Substitutions in a minibinder against a TlpA family protein disulfide reductase

The target is a TlpA family protein disulfide reductase from Uliginosibacterium.

Target sequence: MTQAGPEQADAALQKLLAREWPDVAGQPQPLARWRGQPLLINFWASWCGPCREEMPQLEAFAQDKARHGVQVLGLAWENPASAAAFLHETQVSYPVLVANGGVREILTALGNPAGGLPFSLLVDAGGRLQAVKLGAFRAGEVARLVAPHAEANGRNLK

Starting binder: SLSFKEFFDAKIKLYRRFGKLDLIPDELFEKLRAFDDLTDDDREMVDLMQENMKLWREEREAAAQ

In silico complex, binder last:
Amino acid sequence: MTQAGPEQADAALQKLLAREWPDVAGQPQPLARWRGQPLLINFWASWCGPCREEMPQLEAFAQDKARHGVQVLGLAWENPASAAAFLHETQVSYPVLVANGGVREILTALGNPAGGLPFSLLVDAGGRLQAVKLGAFRAGEVARLVAPHAEANGRNLK
Amino acid sequence: SLSFKEFFDAKIKLYRRFGKLDLIPDELFEKLRAFDDLTDDDREMVDLMQENMKLWREEREAAAQ
Repeated sequence: MTQAGPEQADAALQKLLAREWPDVAGQPQPLARWRGQPLLINFWASWCGPCREEMPQLEAFAQDKARHGVQVLGLAWENPASAAAFLHETQVSYPVLVANGGVREILTALGNPAGGLPFSLLVDAGGRLQAVKLGAFRAGEVARLVAPHAEANGRNLK
Repeated sequence: SLSFKEFFDAKIKLYRRFGKLDLIPDELFEKLRAFDDLTDDDREMVDLMQENMKLWREEREAAAQ
């Protein structure tokens, strides 16, 4: 299994950030509307057990945005109707878009050729890849992933 | 005469409700792939799902040691 190099990962991230992705109602939304701030982009699906298990930690992190400055975005890798039905039953406060079609090439270049879920990216305010997380966050891991990179942007986050 | 989407949603919701997603038999994935209205995006999702359930099963088995 071939690991992508830094240039390939950066190019794939720019393709991801430049695309419009449908929201759960099917309306195209430019991912660029959330640029200009650090992003935690979480790829998930409603059929993904570990994704659902980590959602409370992601939601708590998203609710604490005033302290850490990071915007959480969900990218559901399934059809919009399935994602919407699940989210109707499971509240999250962060925006969720649908990652339909052509996503495997992007994830392969970002270091996830198997397409394992959940998969998360930390992106800085300038659109640069800071970190990736393969698999579900264990307790406290979201904060630990963010903390080293938050120090580069300010002194108020640990 | 269920559509792919109707069959998928019904079966996956059922397995999810009982906590049995990693026990979905390969036969069910083959039935899903056989629907006439299966799109290329649908096929990608079915493949992804089957591969992820294999990975999760392996992780659970390793953690049980």

All structures and effects on binding here are a model's predictions, and none was measured.

The first variant was I12V+M45I+W56E+E58A. Binder Ile12 had rested against target Trp47, Met45 against target Glu78, and Trp56 against target Trp47, Cys48 and Pro50, while Glu58 had no steady contact. With these substitutions, the binder was predicted to bind better. Val12 only grazed Trp47, Ile45 additionally reached target Asn100, and Glu56 kept the Pro50 contact, trading a hydrogen bond to the target's Leu117 backbone for one to Gly49. A polar side chain may suit that exposed backbone, though no substitution was isolated. This became the parent sequence.

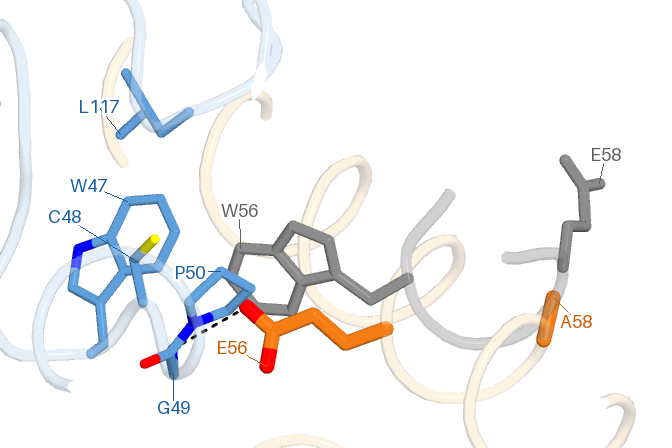
W56E and E58A with target Trp47, Cys48, Gly49, Pro50 and Leu117; old side chains are gray, new ones orange and target residues blue. Only one of the repeated predictions is pictured each time, with dashes for its possible hydrogen bonds; only those that persist from model to model count as bonds in the text.

D42S+L48Y+E56Q changed Glu56 again, along with Asp42, which brushed target Asn79, and Leu48, which sat against target Trp47, Trp77 and Gly115. Its predicted affinity trailed the parent's by a wide margin. The model could not place the binder reliably, but a tyrosine ring may be too bulky beside those tryptophans.

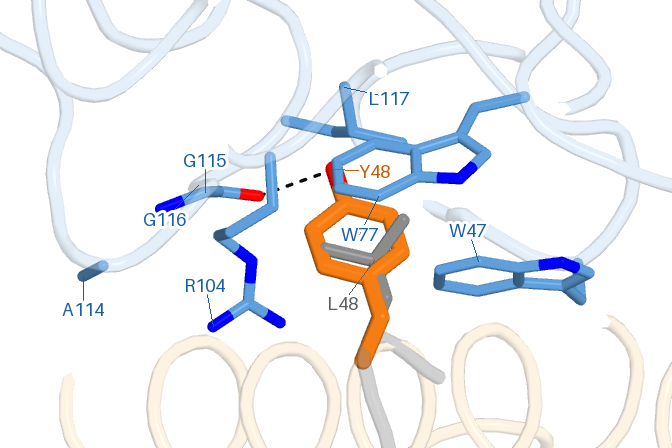
L48Y with target Trp47, Trp77, Gly115 and Leu117.

K5R+R16H+L48F+M49V also replaced Leu48. Lys5 had touched target Asn79, Arg16 target Ser46, Arg52 and Phe86, and Met49 target Trp47. The modelled interaction was greatly weakened, leaving no trustworthy pose. Crowding at position 48 was again plausible, as was losing the reach of Arg16 or Met49.

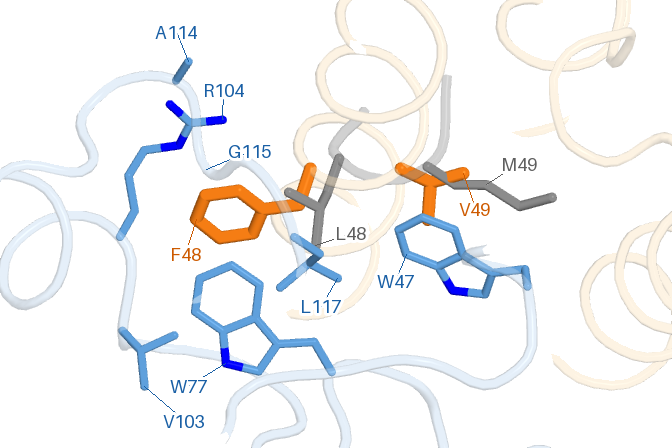
L48F and M49V with target Trp47, Trp77 and Gly115.

K5N+M49V+M53F altered Lys5, next to target Asn79, and both methionines lying against target Trp47. This binder was expected to bind far worse, and its position was uncertain. Short valine and rigid phenylalanine may follow the indole surface less well than flexible methionine.

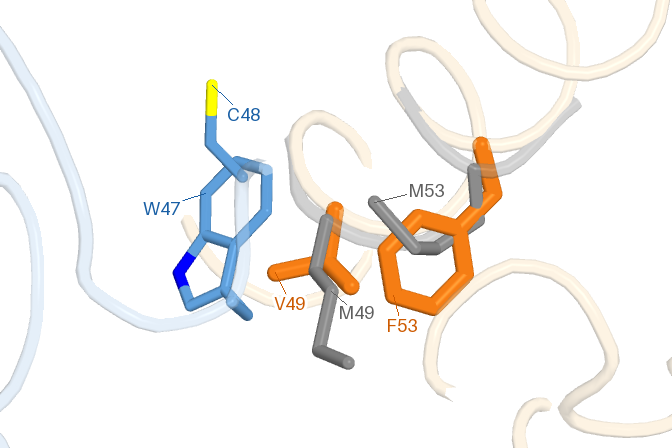
M53F and M49V with target Trp47 and Cys48.

In K5R+E44V+I45M, Lys5 had bordered target Asn79, Glu44 had hydrogen-bonded to target Trp77, and Ile45 had contacted target Glu78 and Asn100. Computed affinity fell far below the parent's, without a dependable pose. Methionine had been accommodated at position 45 originally, so I would suspect Val44 more, since its side chain cannot hydrogen-bond.

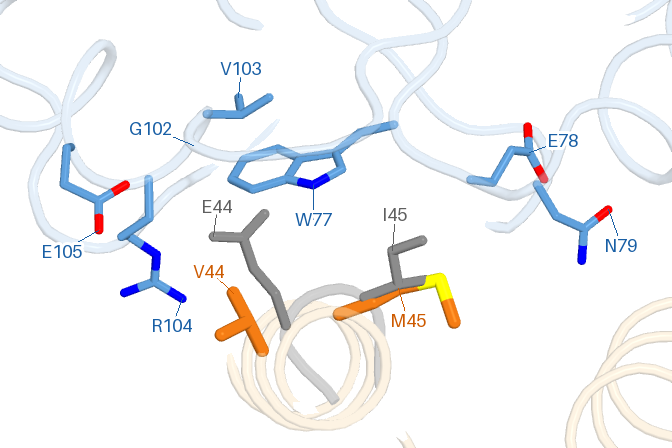
E44V and I45M with target Trp77, Glu78 and Arg104.

R17K+D47R+E51F replaced Arg17, which had no steady contact, Asp47, which skimmed target Arg104, and Glu51, which formed a salt bridge with that arginine. The predicted interaction was roughly preserved. Binder Arg47 brought a like charge near Arg104, Phe51 lay on target Ala114, and binder Glu44 switched from its Trp77 hydrogen bond to a salt bridge with Arg104. Gains and losses may have cancelled, and the parent was retained.

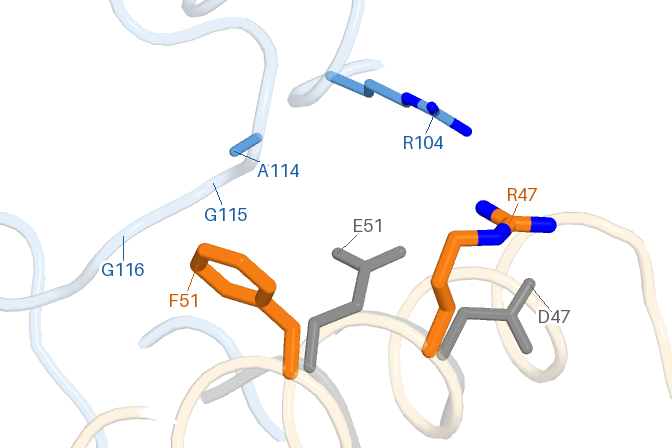
E51F and D47R with target Arg104 and Ala114.

K13S+D41P+E44D involved Lys13, loosely beside target Glu89, Asp41 on target Gly101, and Glu44 on target Trp77. Binding was predicted to be much worse. Ser13 lost contact and Pro41 stayed on Gly101, while Asp44 left Trp77 and only brushed target Gly102 and Arg104. Aspartate keeps the charge but is one methylene shorter, which suggests that reach matters here.

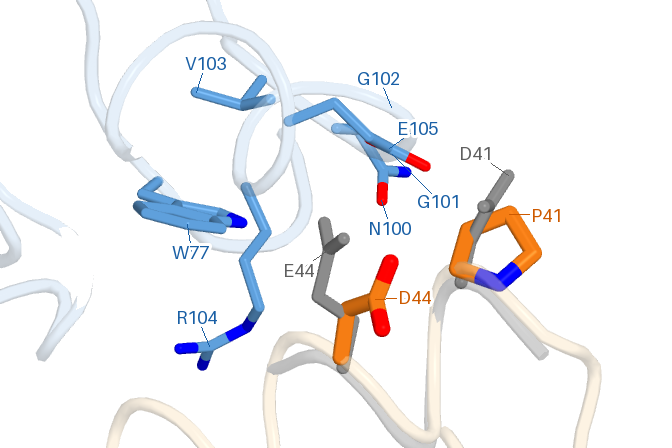
E44D and D41P with target Trp77, Gly101, Gly102 and Arg104.

Before K5E+L21H+E51S, Lys5 touched target Asn79, Leu21 target Trp47, and Glu51 target Arg104. The variant's expected affinity trailed the parent's. Glu5 moved to target Ala81, Ser51 hydrogen-bonded to the target's Ala114 backbone, and His21 hardly met Trp47. Binder Glu56 also lost target Gly49 and Pro50. Thinner nonpolar cover over Trp47 may have contributed.

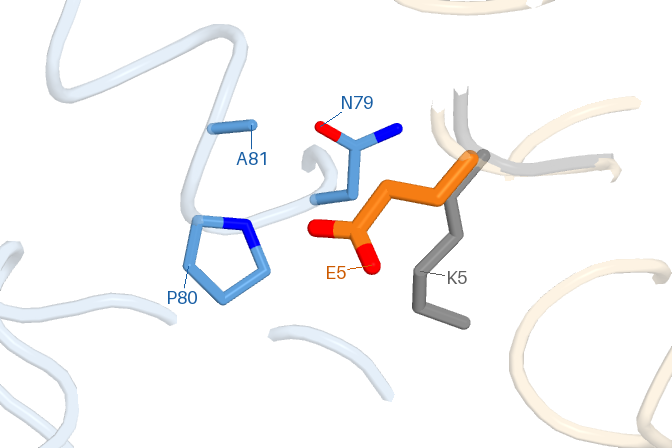
K5E with target Asn79, Pro80 and Ala81.

F8Y+R16E+E44R+E56L changed Phe8, marginally touching target Asn79, and the residues hydrogen-bonded to target Ser46, Trp77 and Gly49: Arg16, Glu44 and Glu56, respectively. The computed interaction was severely weakened, and no credible pose emerged. The charge reversals were likely culprits, potentially putting Glu16 near target Glu89 and Arg44 near target Arg104.

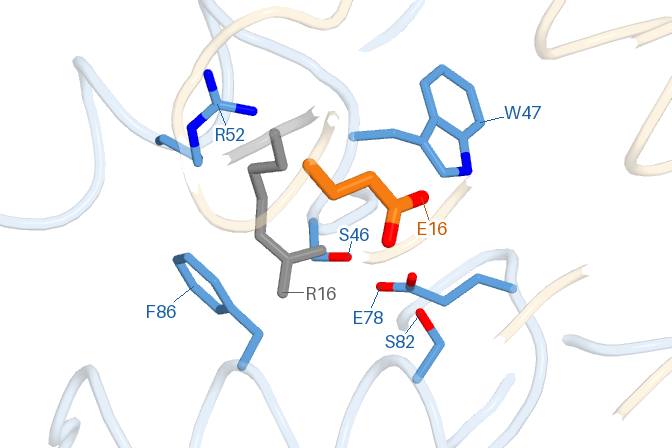
R16E, laid onto the parent's pose, with target Ser46, Arg52 and Phe86.

F8Y+E51Y+M53L changed Phe8 at the edge of target Asn79, Glu51 paired with target Arg104, and Met53 on target Trp47. This binder was predicted to bind far better. Tyr8 hydrogen-bonded to Trp47 and settled against Asn79, Tyr51 covered target Ala114, and Leu53 kept the Trp47 contact. Binder Arg16 also gained a salt bridge with target Glu89. Phe51 had reached Ala114 without a net gain, so the Tyr8 hydroxyl seemed the likelier contributor, although it had not rescued the preceding variant. This became the parent sequence.

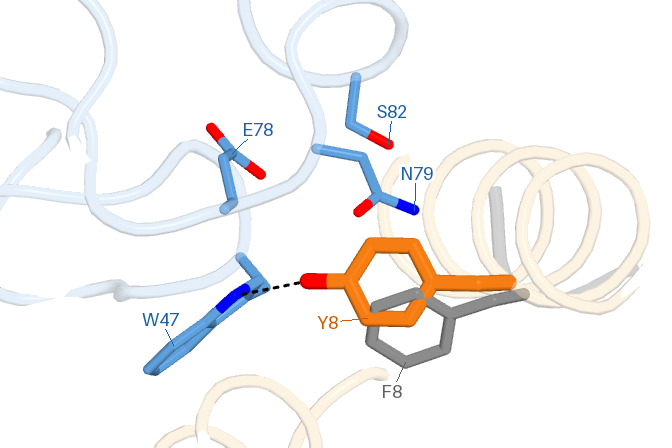
F8Y with target Trp47, Glu78, Asn79 and Ser82.

K5E+F18A+L48V replaced Lys5, now scarcely touching target Asn79, Phe18, without a steady contact, and Leu48, against target Trp47, Trp77, Gly115 and Leu117. Its modelled affinity exceeded the parent's. Glu5 and Ala18 contributed little contact, and Val48 kept only Trp77 and Gly115, but binder Tyr8 gained target Glu78 and binder Glu44 gained target Val103. A smaller residue at 48 may have let the helices seat more closely, consistent with the aromatic results. All three substitutions were carried forward.

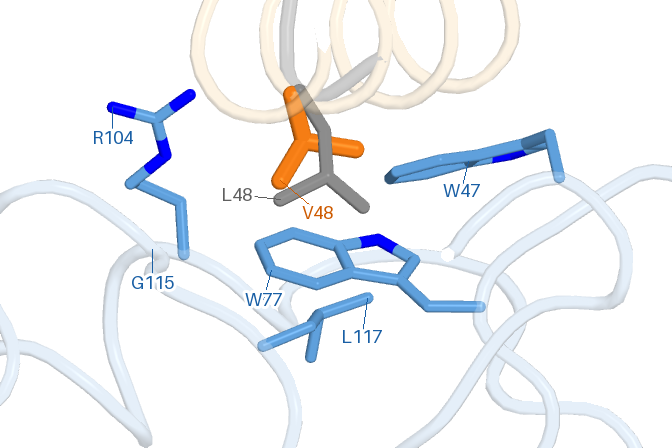
L48V with target Trp47, Trp77, Gly115 and Leu117.

In I45N+D47Y+V48L, Ile45 had lain against target Trp77 and Glu78, Asp47 near target Arg104, and Val48 on target Trp77 and Gly115. The predicted interaction was much weakened. Binder Tyr47 gained target Ala114 and Leu48 regained target Trp47, but Asn45 made only glancing contacts and binder Tyr8 lost its hold on target Trp47, Glu78 and Asn79. Polarity at 45 or bulk at 48 may have unseated it.

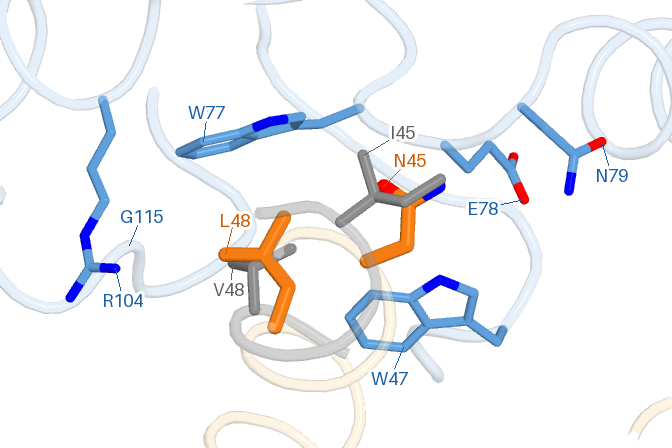
V48L and I45N with target Trp47, Trp77, Glu78 and Asn79.

L21K+A34S+L55R changed Leu21, on target Trp47, and Ala34 and Leu55, neither steadily touching the target. Binding was expected to be worse. Arg55 added a hydrogen bond to the target's Leu117 backbone, but Lys21 left Trp47. As with histidine, a polar residue at 21 seemed a poor partner for the indole.

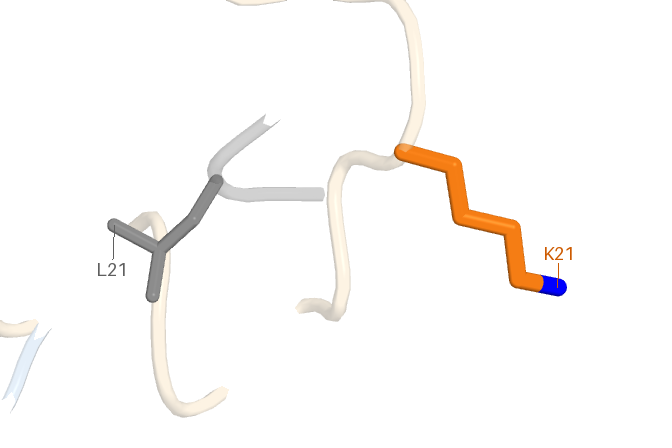
L21K, with the old binder laid onto the new pose and no target residue close enough to draw.

R16Y+D41S+E56L removed Arg16, engaged with target Phe86 and Glu89, Asp41 on target Gly101, and Glu56 on target Gly49 and Pro50. Predicted affinity lagged far behind the parent's. Tyr16 lost the salt bridge, Ser41 touched only lightly, and Leu56 had no steady partner. Binder Asp9 also lost its hydrogen bond to the target's Ser82 backbone. Losing polar anchors on both helices probably explained the drop.

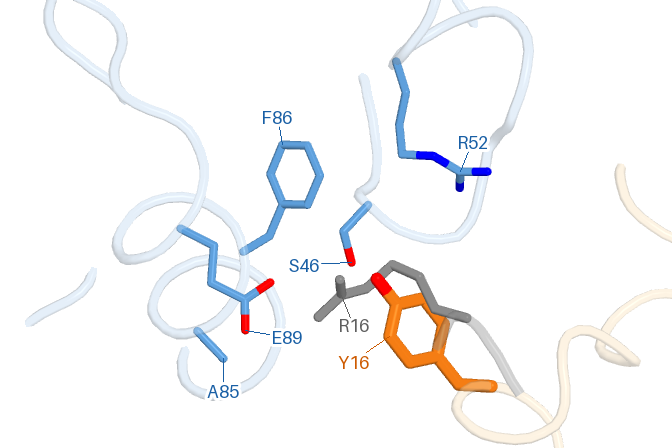
R16Y with target Ser46, Phe86 and Glu89.

Y8F+V48L+Y51E restored starting residues in place of Tyr8, hydrogen-bonded to target Trp47, Val48 on target Trp77 and Gly115, and Tyr51 on target Ala114. The modelled interaction was greatly weakened. Phe8 retained only target Asn79, Leu48 touched Trp47 again, and Glu51 found no steady partner. Leu53 was still present, so it apparently could not sustain the earlier gain by itself.

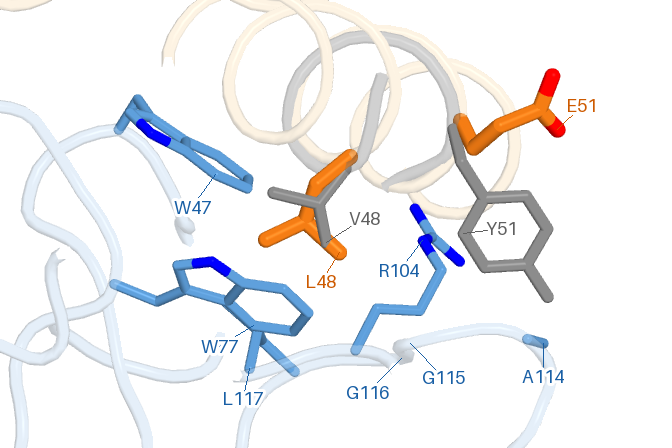
V48L and Y51E with target Trp47, Trp77, Arg104 and Ala114.

Y8H+R17T+L53Y replaced Tyr8 and Leu53, both contacting target Trp47, and Arg17, by now salt-bridged to target Glu89. This binder was computed to bind far worse. His8 only brushed target Asn79 and Ser82, while Thr17 and Tyr53 had no steady contacts. Histidine was probably too short to replace tyrosine, and an aromatic at 53 again accompanied a loss.

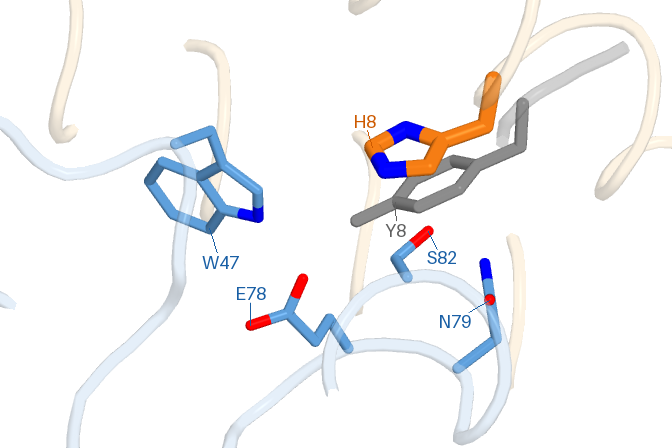
Y8H with target Trp47, Glu78, Asn79 and Ser82.

The best design was therefore the parent left by K5E+F18A+L48V. It carried K5E+F8Y+I12V+F18A+M45I+L48V+E51Y+M53L+W56E+E58A relative to the start and was predicted to bind far better, with a confidently modelled interface.

Final binder: SLSFEEFYDAKVKLYRRAGKLDLIPDELFEKLRAFDDLTDDDREIVDVMQYNLKLERAEREAAAQ

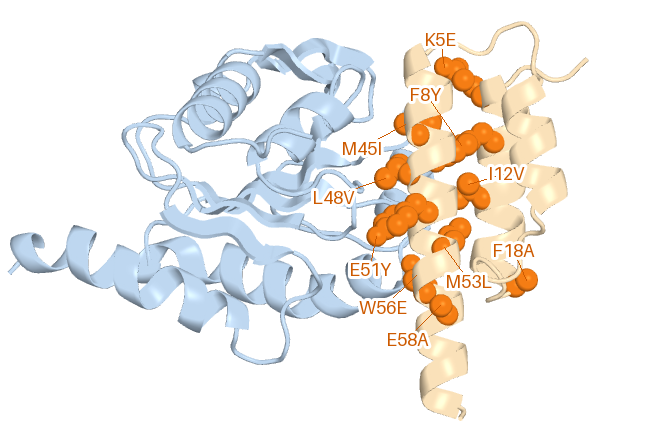
The final complex, with the target pale blue, the binder pale orange and side chains that differ from the start as orange spheres.

The predictions favored surrounding target Trp47 with nonaromatic hydrophobic side chains (binder Leu21, Met49 and Leu53) and a hydrogen bond from binder Tyr8. Beside target Trp77, they favored compact Val48, nonpolar Ile45, and Glu44, long enough to engage Trp77 as well as target Val103 and Arg104. Binder Tyr51 covered target Ala114, and binder Asn52, never varied, hydrogen-bonded to the target's Gly115 and Leu117 backbone. The other preferred polar partners were binder Arg16 and Arg17 for target Glu89, Asp9 for target Ser82, and Glu56 for the target's Gly49 backbone.

The predictions argued against aromatics at binder positions 48 and 53, polar residues at 21 and 45, shorter or oppositely charged residues at 44, and giving up Tyr8, Arg16, Met49 or Glu56. Every variant combined several substitutions, so each of these preferences remains an inference.